# Editing a minibinder against the PX domain of sorting nexin-17

The target is the PX domain of rat sorting nexin-17, a protein involved in endosomal recycling.

Target sequence: MHFSIPETESRSGDSGGSTYVAYNIHVNGVLHCRVRYSQLLGLHEQLRKEYGANVLPAFPPKKLFSLTPAEVEQRREQLEKYMQAVRQDPLLGSSETFNSFLRRAQQET

The binding site combines a loop running from Lys62 to Leu67, a stretch from Ser18 to Val21 that is mostly strand, and Arg36 with the helical residues Tyr37, Ser38 and Leu41.

The starting binder has 74 residues: MEEEAKKAIEKLRELAKEKGSEKLLRLVDKLQDSYEYFDRDLSYEELKEAFANAGVDDREFNEAIEIIKEAVNQ

Folding the sequences together gives this model.
Amino acid sequence: MHFSIPETESRSGDSGGSTYVAYNIHVNGVLHCRVRYSQLLGLHEQLRKEYGANVLPAFPPKKLFSLTPAEVEQRREQLEKYMQAVRQDPLLGSSETFNSFLRRAQQET
Amino acid sequence: MEEEAKKAIEKLRELAKEKGSEKLLRLVDKLQDSYEYFDRDLSYEELKEAFANAGVDDREFNEAIEIIKEAVNQ
């Protein structure tokens, strides 16, 4: 099972003009789901709670203000590496937390 | 720190209410969303200029923003 995040999309949340970036997660080259940074942060925080901070891969930092296109690309790469590292870890990759996250994200896409 | 950040957001909302600015209120709503999700399209420059143009003291704005930014870095 090979995870990649080859592309991002700008999406609109509310009719008030708010936008966010969606990260398109592919599994074995096939689109699986689209998620936003906050959803992946939630996954990370839950895994950290369950397994401890020192076993988790690096997660890209929170930002209060909007990202430039270059910063979005940097975050995309960091999220891609994060997902790949979690999948490869024998404990994290087999966890119900990780696998249930993927199931829920696919259902919502 | 999270309680301080929430108070700082509410301080900015109170200032926006005092100026009677719908634009500022919408920007504070975006700021609160950005604080909760970390992926909203909120420009610091737009926020700062809007508060300055409404006549809010730069010192009050900067103090609130620094509290919120510090909480994010935790």

Initially, binder Leu31, Ser34, Ile68 and Val72 surround target Leu64, while binder Leu42, Tyr44 and Lys69 meet target Phe65. All structures and outcomes described here are computed predictions, and none has been measured. Each mutant is made from the running best, which is at first the starting binder.

## F38R and D41N

Benchmarked against the running best, the F38R/D41N mutant ranks lower for predicted binding. In the binder's loop, Phe38 originally rests against target Tyr37, Leu41 and Lys62, and Asp41 grazes target Thr19 and Ser66. The mutant cannot be placed reliably. Adding a positive charge and removing a negative one may be unfavorable near the target's lysines and Arg36. Neither edit is kept.

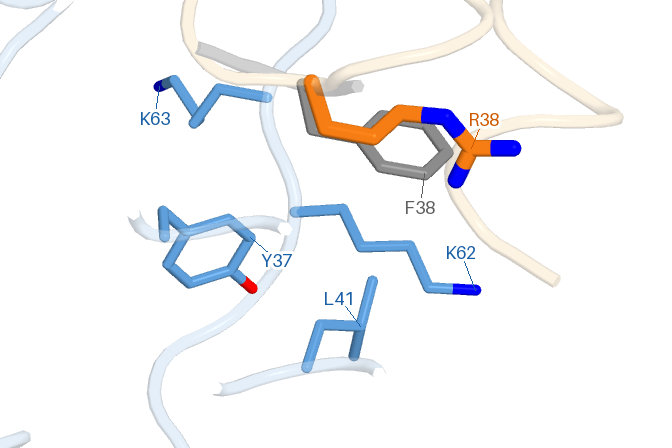
F38R beside target Tyr37, Leu41, Lys62 and Lys63, with the old side chain gray, the new one orange and target residues blue. Only one of the repeated predictions is pictured each time, with dashes for its possible hydrogen bonds; the text goes by what most predictions agree on, which may be fewer bonds.

## K69Y

The K69Y edit is expected to leave the binder less able to bind the target. Binder Lys69, in helix 4, lies against target Phe65, whereas the tyrosine only brushes target Leu64. Binder Arg40 gains a hydrogen bond to the backbone of target Ser18, but in this setting that apparently does not repay the lost packing. Lysine stays.

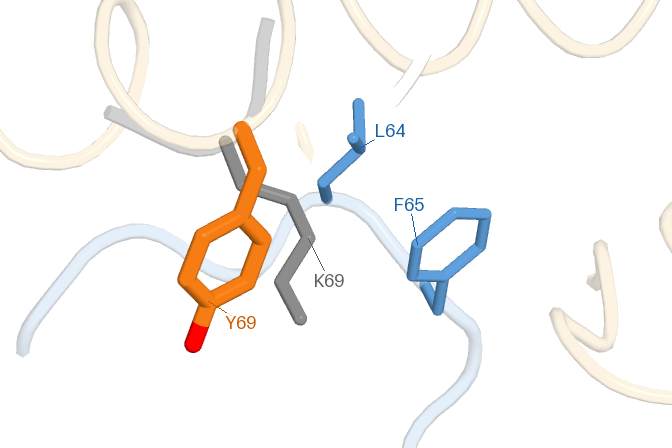
K69Y with target Leu64 and Phe65.

## Y37T and R40P

Assessed with Y37T and R40P, the binder is predicted to outperform the running best. Threonine gives up most of binder Tyr37's packing against target Arg36 and Ser38. Binder Arg40 sits close to the like charge of target Arg36, and proline removes that pairing while nestling along target Lys63 through Leu67. Less repulsion and a stiffer loop plausibly help, although the two edits cannot be credited separately. Both are carried forward.

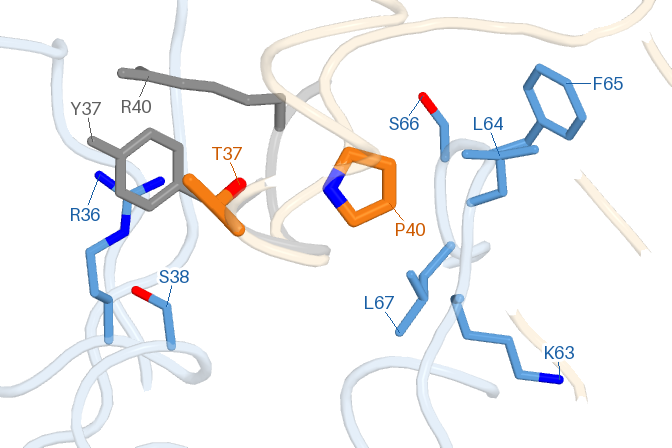
R40P and Y37T with target Arg36, Ser38 and Lys63 through Leu67.

## L42K

In summary, L42K is a large predicted setback. Binder Leu42, in the loop, presses against target Phe65 while its backbone hydrogen-bonds to target Ser66. With lysine, no dependable binding arrangement emerges, suggesting that a flexible, charged chain is a poor substitute beside the aromatic ring. Leucine is retained.

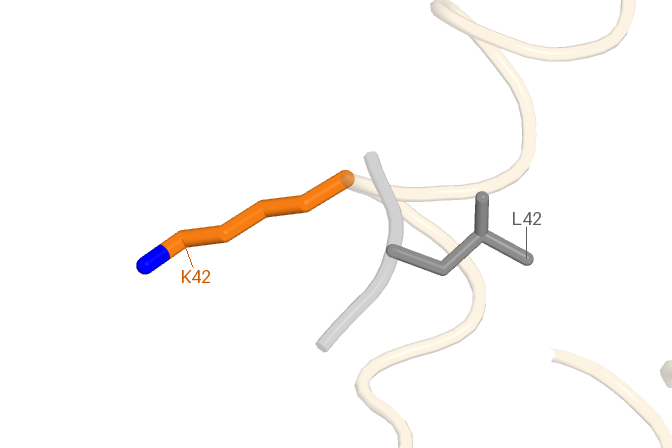
L42K, with the old binder laid onto the new pose and no target residue near enough to draw.

## Y35F

With Y35F, the binder is predicted to grip the target better. Binder Tyr35, in helix 2, hardly reaches target Leu64, but phenylalanine packs against it. Binder Thr37 also gains contact with target Arg36. Removing the hydroxyl probably lets the ring settle more easily against a nonpolar side chain. This mutant becomes the running best.

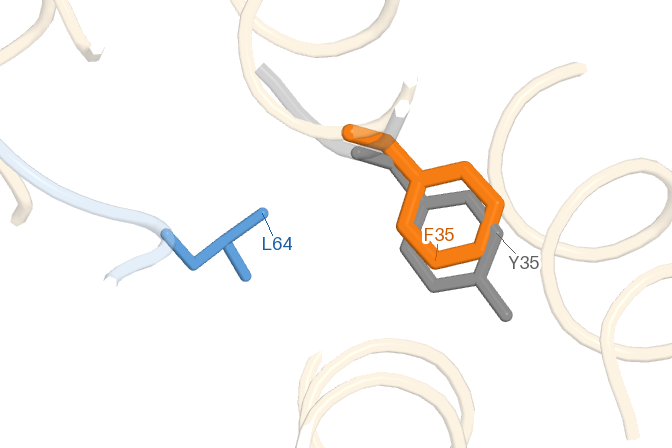
Y35F beside target Leu64.

## T37D, D39M, Y44W and L47V

With T37D, D39M, Y44W and L47V together, predicted affinity falls sharply. In the running best, binder Thr37 touches target Arg36, binder Asp39 forms a salt bridge with it, and binder Tyr44 and Leu47 contact target Phe65. The mutant's placement is too uncertain to interpret. Methionine cannot keep the salt bridge, and the helix 3 edits may disturb the fit around target Phe65, but no single cause is isolated. All four are discarded.

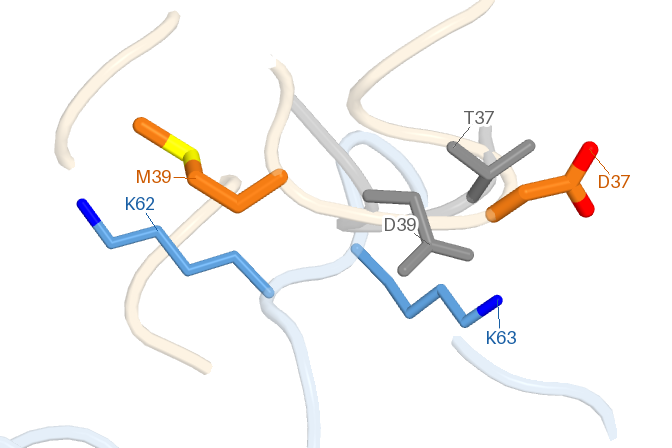
D39M and T37D near target Lys62 and Lys63, with the old binder laid onto the new pose.

## F38E, L47V, I65V and K69W

Compared with the running best, the F38E/L47V/I65V/K69W mutant ranks far lower for predicted binding. Binder Glu38 contacts target Ser38 in place of the phenylalanine's broader patch. Both new valines meet target Phe65, and the tryptophan lies on target Lys63 and Leu64. However, binder Ser34 and Phe35 lose their hold on target Leu64, so the new contacts may come at the expense of more useful ones. The edits are dropped.

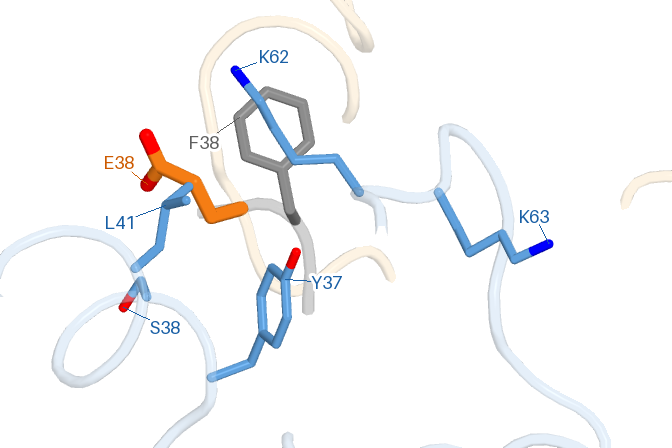
F38E among target Tyr37, Ser38, Leu41, Lys62 and Lys63.

## P40F

P40F is expected to make the binder less able to bind. Binder Pro40 lies along target Lys63 through Leu67, whereas phenylalanine turns toward target Ser18, Tyr20 and Arg36. Binder Leu31 loses its packing with target Phe65, as does binder Ser34 with target Leu64. Greater bulk or the loss of proline's backbone constraint may loosen the fit. Proline stays.

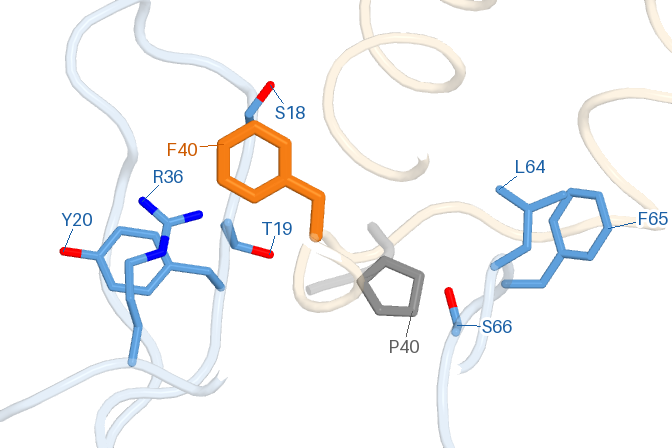
P40F with target Ser18 through Tyr20, Arg36 and Leu64 through Ser66.

## L42T

On assessment, the L42T mutant is predicted to underperform the running best by a wide margin. Threonine still touches target Phe65 and pairs backbones with target Ser66, but the further hydrogen bond to that serine disappears. Binder Ser34 and Phe35 also separate from target Leu64. A shorter, beta-branched side chain seems unable to support the surrounding interface as leucine does, and the edit is rejected.

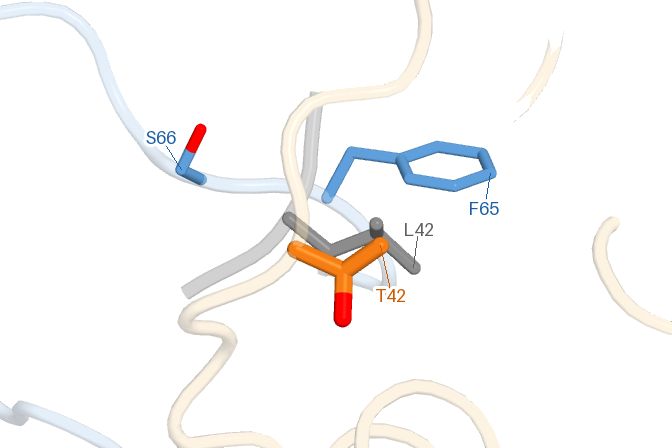
L42T beside target Phe65 and Ser66.

## K23E, L24A, S34N and N62D

Taken together, K23E, L24A, S34N and N62D are a predicted setback. Binder Asn34 keeps serine's hydrogen bond to the backbone of target Leu64 but loses the packing, and binder Phe38 loses contacts with target Tyr37 and Arg75. The other edited positions have no lasting contact with the target before or after, so any effect of theirs is presumably indirect. The running best is unchanged.

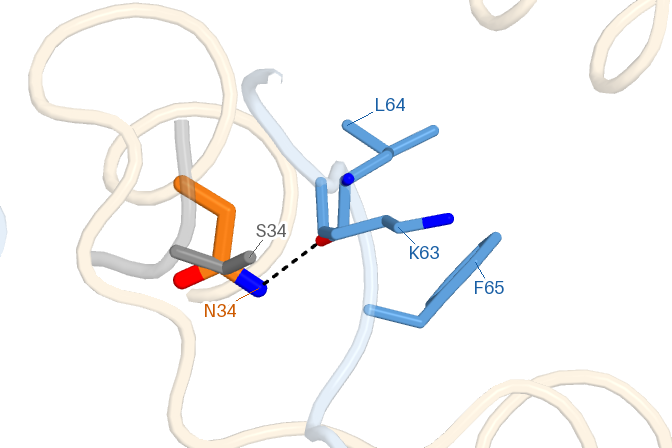
S34N with target Lys63, Leu64 and Phe65.

## S34R, F38G, D41E and K69Y

With S34R, F38G, D41E and K69Y, the binder has a better predicted grip on the target. Where serine bonds to target Leu64, binder Arg34 hydrogen-bonds along the backbone of target Lys63, Leu64 and Phe65, a role suited to its long reach and multiple donors. Binder Glu41 pairs backbones with target Thr19 and adds a hydrogen bond to target Ser66. Binder Gly38 gives up the phenylalanine's packing.

The pose shifts. Binder Asp39 now bonds to the backbone of target Tyr37 and Ser38, and binder Phe35 exchanges its packing on target Leu64 for a backbone hydrogen bond to target Lys62. Binder Tyr69 lies against target Phe65. Because K69Y alone was unfavorable earlier, its value may depend on context, or the other edits may outweigh it. All four are carried forward.

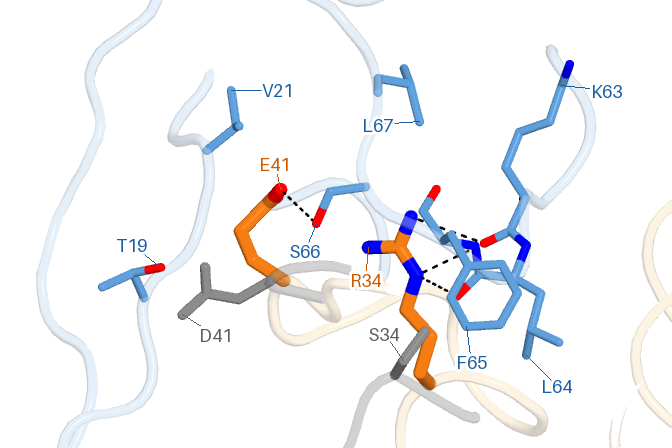
S34R and D41E with target Thr19, Val21 and Lys63 through Leu67.

## L31W

After L31W, affinity for the target is expected to decrease greatly. Binder Leu31, in helix 2, sits against target Leu64, and the tryptophan mutant finds no trustworthy pose. The indole is probably too large for a space shared with several other binder side chains. Leucine is kept.

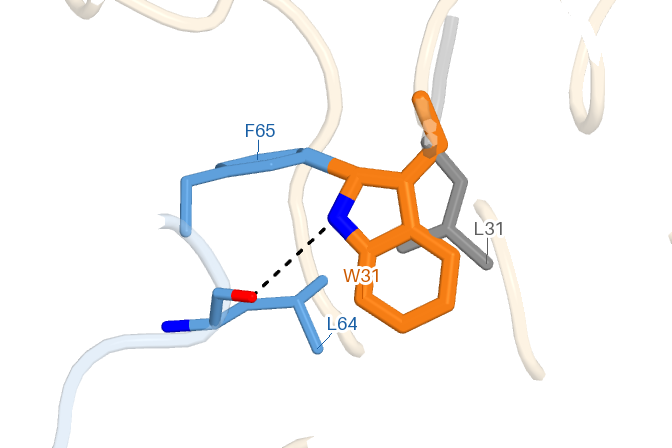
L31W near target Leu64 and Phe65, with the old binder laid onto the new pose.

## L42Y

Set against the running best, the L42Y mutant ranks far lower for predicted binding. Leucine's contacts with target Phe65 and Ser66 give way to a complex that cannot be modelled with confidence. Since lysine, threonine and tyrosine all fare badly here, the position appears to need leucine's shape as well as its nonpolar character. The edit is discarded.

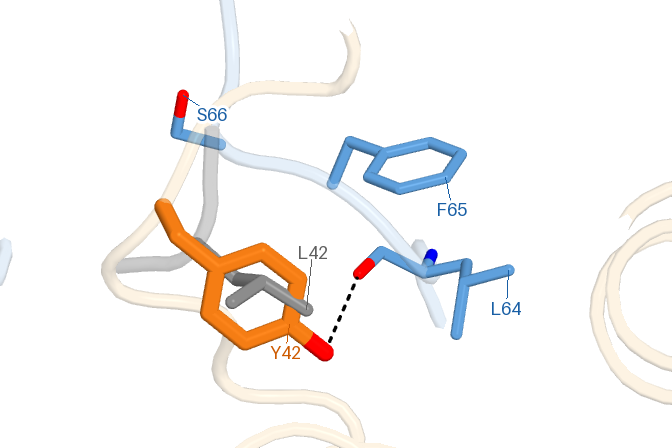
L42Y with target Leu64, Phe65 and Ser66.

## K7E and K30R

The K7E/K30R mutant is predicted to be about as able to bind as the running best. Binder position 7 makes no steady contact in either form. Whereas binder Lys30 skims target Ser18, arginine packs against it and bonds to the backbone of target Gly17. Binder Asp39 also regains its salt bridge with target Arg36. The contacts do not explain the lack of benefit, and the edits are not adopted.

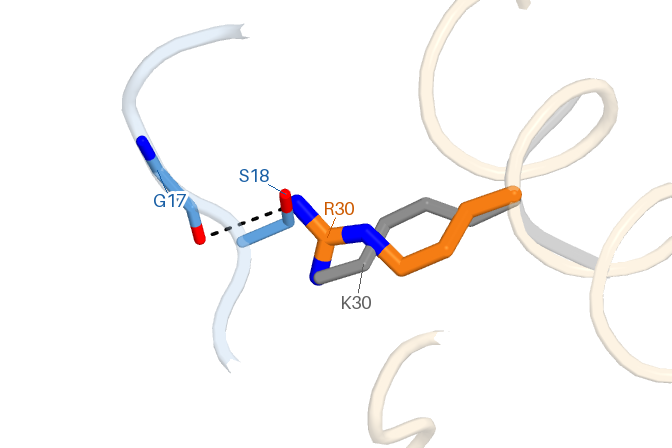
K30R beside target Gly17 and Ser18.

## K17R, P40A, I65V and N73S

Assessed with K17R, P40A, I65V and N73S, the binder falls far short of the running best in predicted binding. Binder Pro40 now rests on target Ser18 and Tyr20, and alanine makes only glancing contacts. Binder Ser73 loses asparagine's hydrogen bond to the backbone of target Leu64. Binder Val65 still meets target Phe65, and binder position 17 remains outside the interface. The losses at 40 and 73 are thus the likeliest causes, though neither is isolated. No edit is kept.

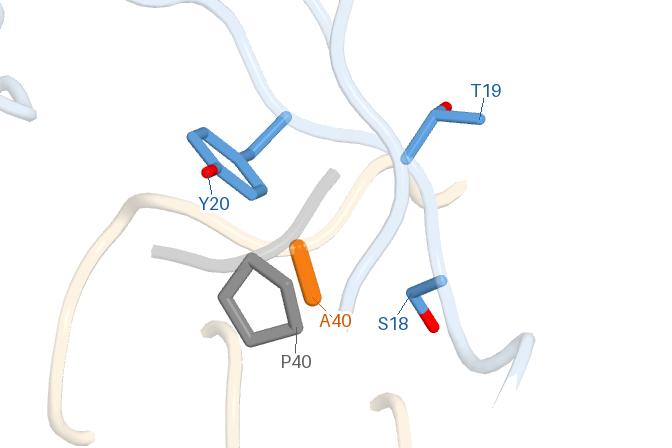
P40A with target Ser18, Thr19 and Tyr20.

## K30N, T37K, D39Y and Y44K

Overall, K30N, T37K, D39Y and Y44K amount to a large predicted setback. Binder Tyr39 touches target Arg36 and Ser38 but lacks aspartate's hydrogen bonds to target Tyr37 and Ser38. Binder Lys44 still contacts target Phe65, while binder positions 30 and 37 make little contact either way. The pose shifts, and binder Arg34 lets go of target Lys63 and Leu64. These losses probably outweigh new contacts from binder Glu2 to target Lys62 and binder Ile9 to target Leu64. The edits are dropped.

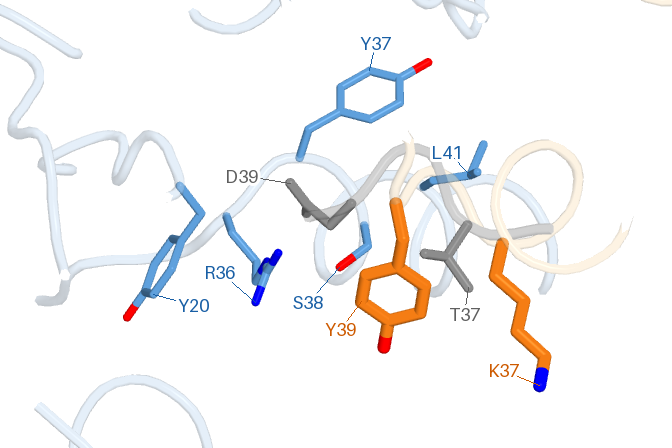
D39Y and T37K with target Tyr20, Arg36, Tyr37, Ser38 and Leu41.

## The final design: S34R, Y35F, Y37T, F38G, R40P, D41E and K69Y

The best design overall carries these seven edits. It ranks far above the starting binder for predicted binding, and its interface is modelled with confidence.

Final sequence: MEEEAKKAIEKLRELAKEKGSEKLLRLVDKLQDRFETGDPELSYEELKEAFANAGVDDREFNEAIEIIYEAVNQ

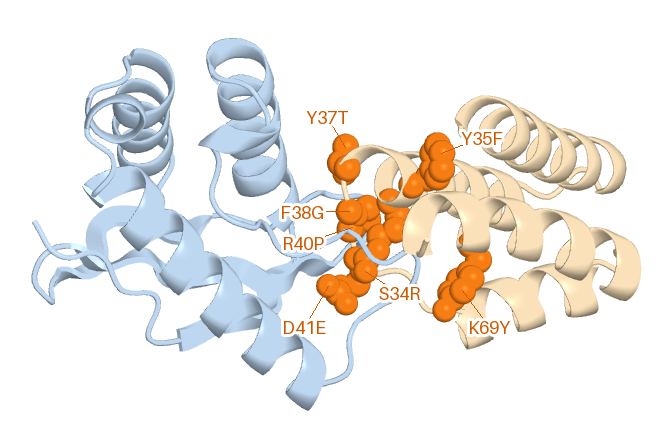
The final complex, with the target pale blue, the binder pale orange and side chains that differ from the start as orange spheres.

## What this target wants from a binder

The predictions favor nonpolar packing around the target's Leu64 and Phe65. Binder Leu31, Ile68 and Val72 meet the former, and binder Leu42, Tyr44, Ile65 and Tyr69 meet the latter. Single edits give the clearest support to leucine at binder positions 31 and 42, phenylalanine over tyrosine at 35, and proline over phenylalanine at 40.

Around this core, the predictions favor hydrogen bonds to the target's backbone, supplied by binder Arg34, Asp39, Glu41 and Asn73. That evidence comes from grouped edits and is less direct, as is the finding that binder position 38 can do without a side chain.

The predictions disfavor a bulky ring at binder position 31 or 40, and charged, small polar or aromatic replacements at 42. They also suggest avoiding positive charge beside target Arg36, and any added contact that costs the binder its hold on target Leu64.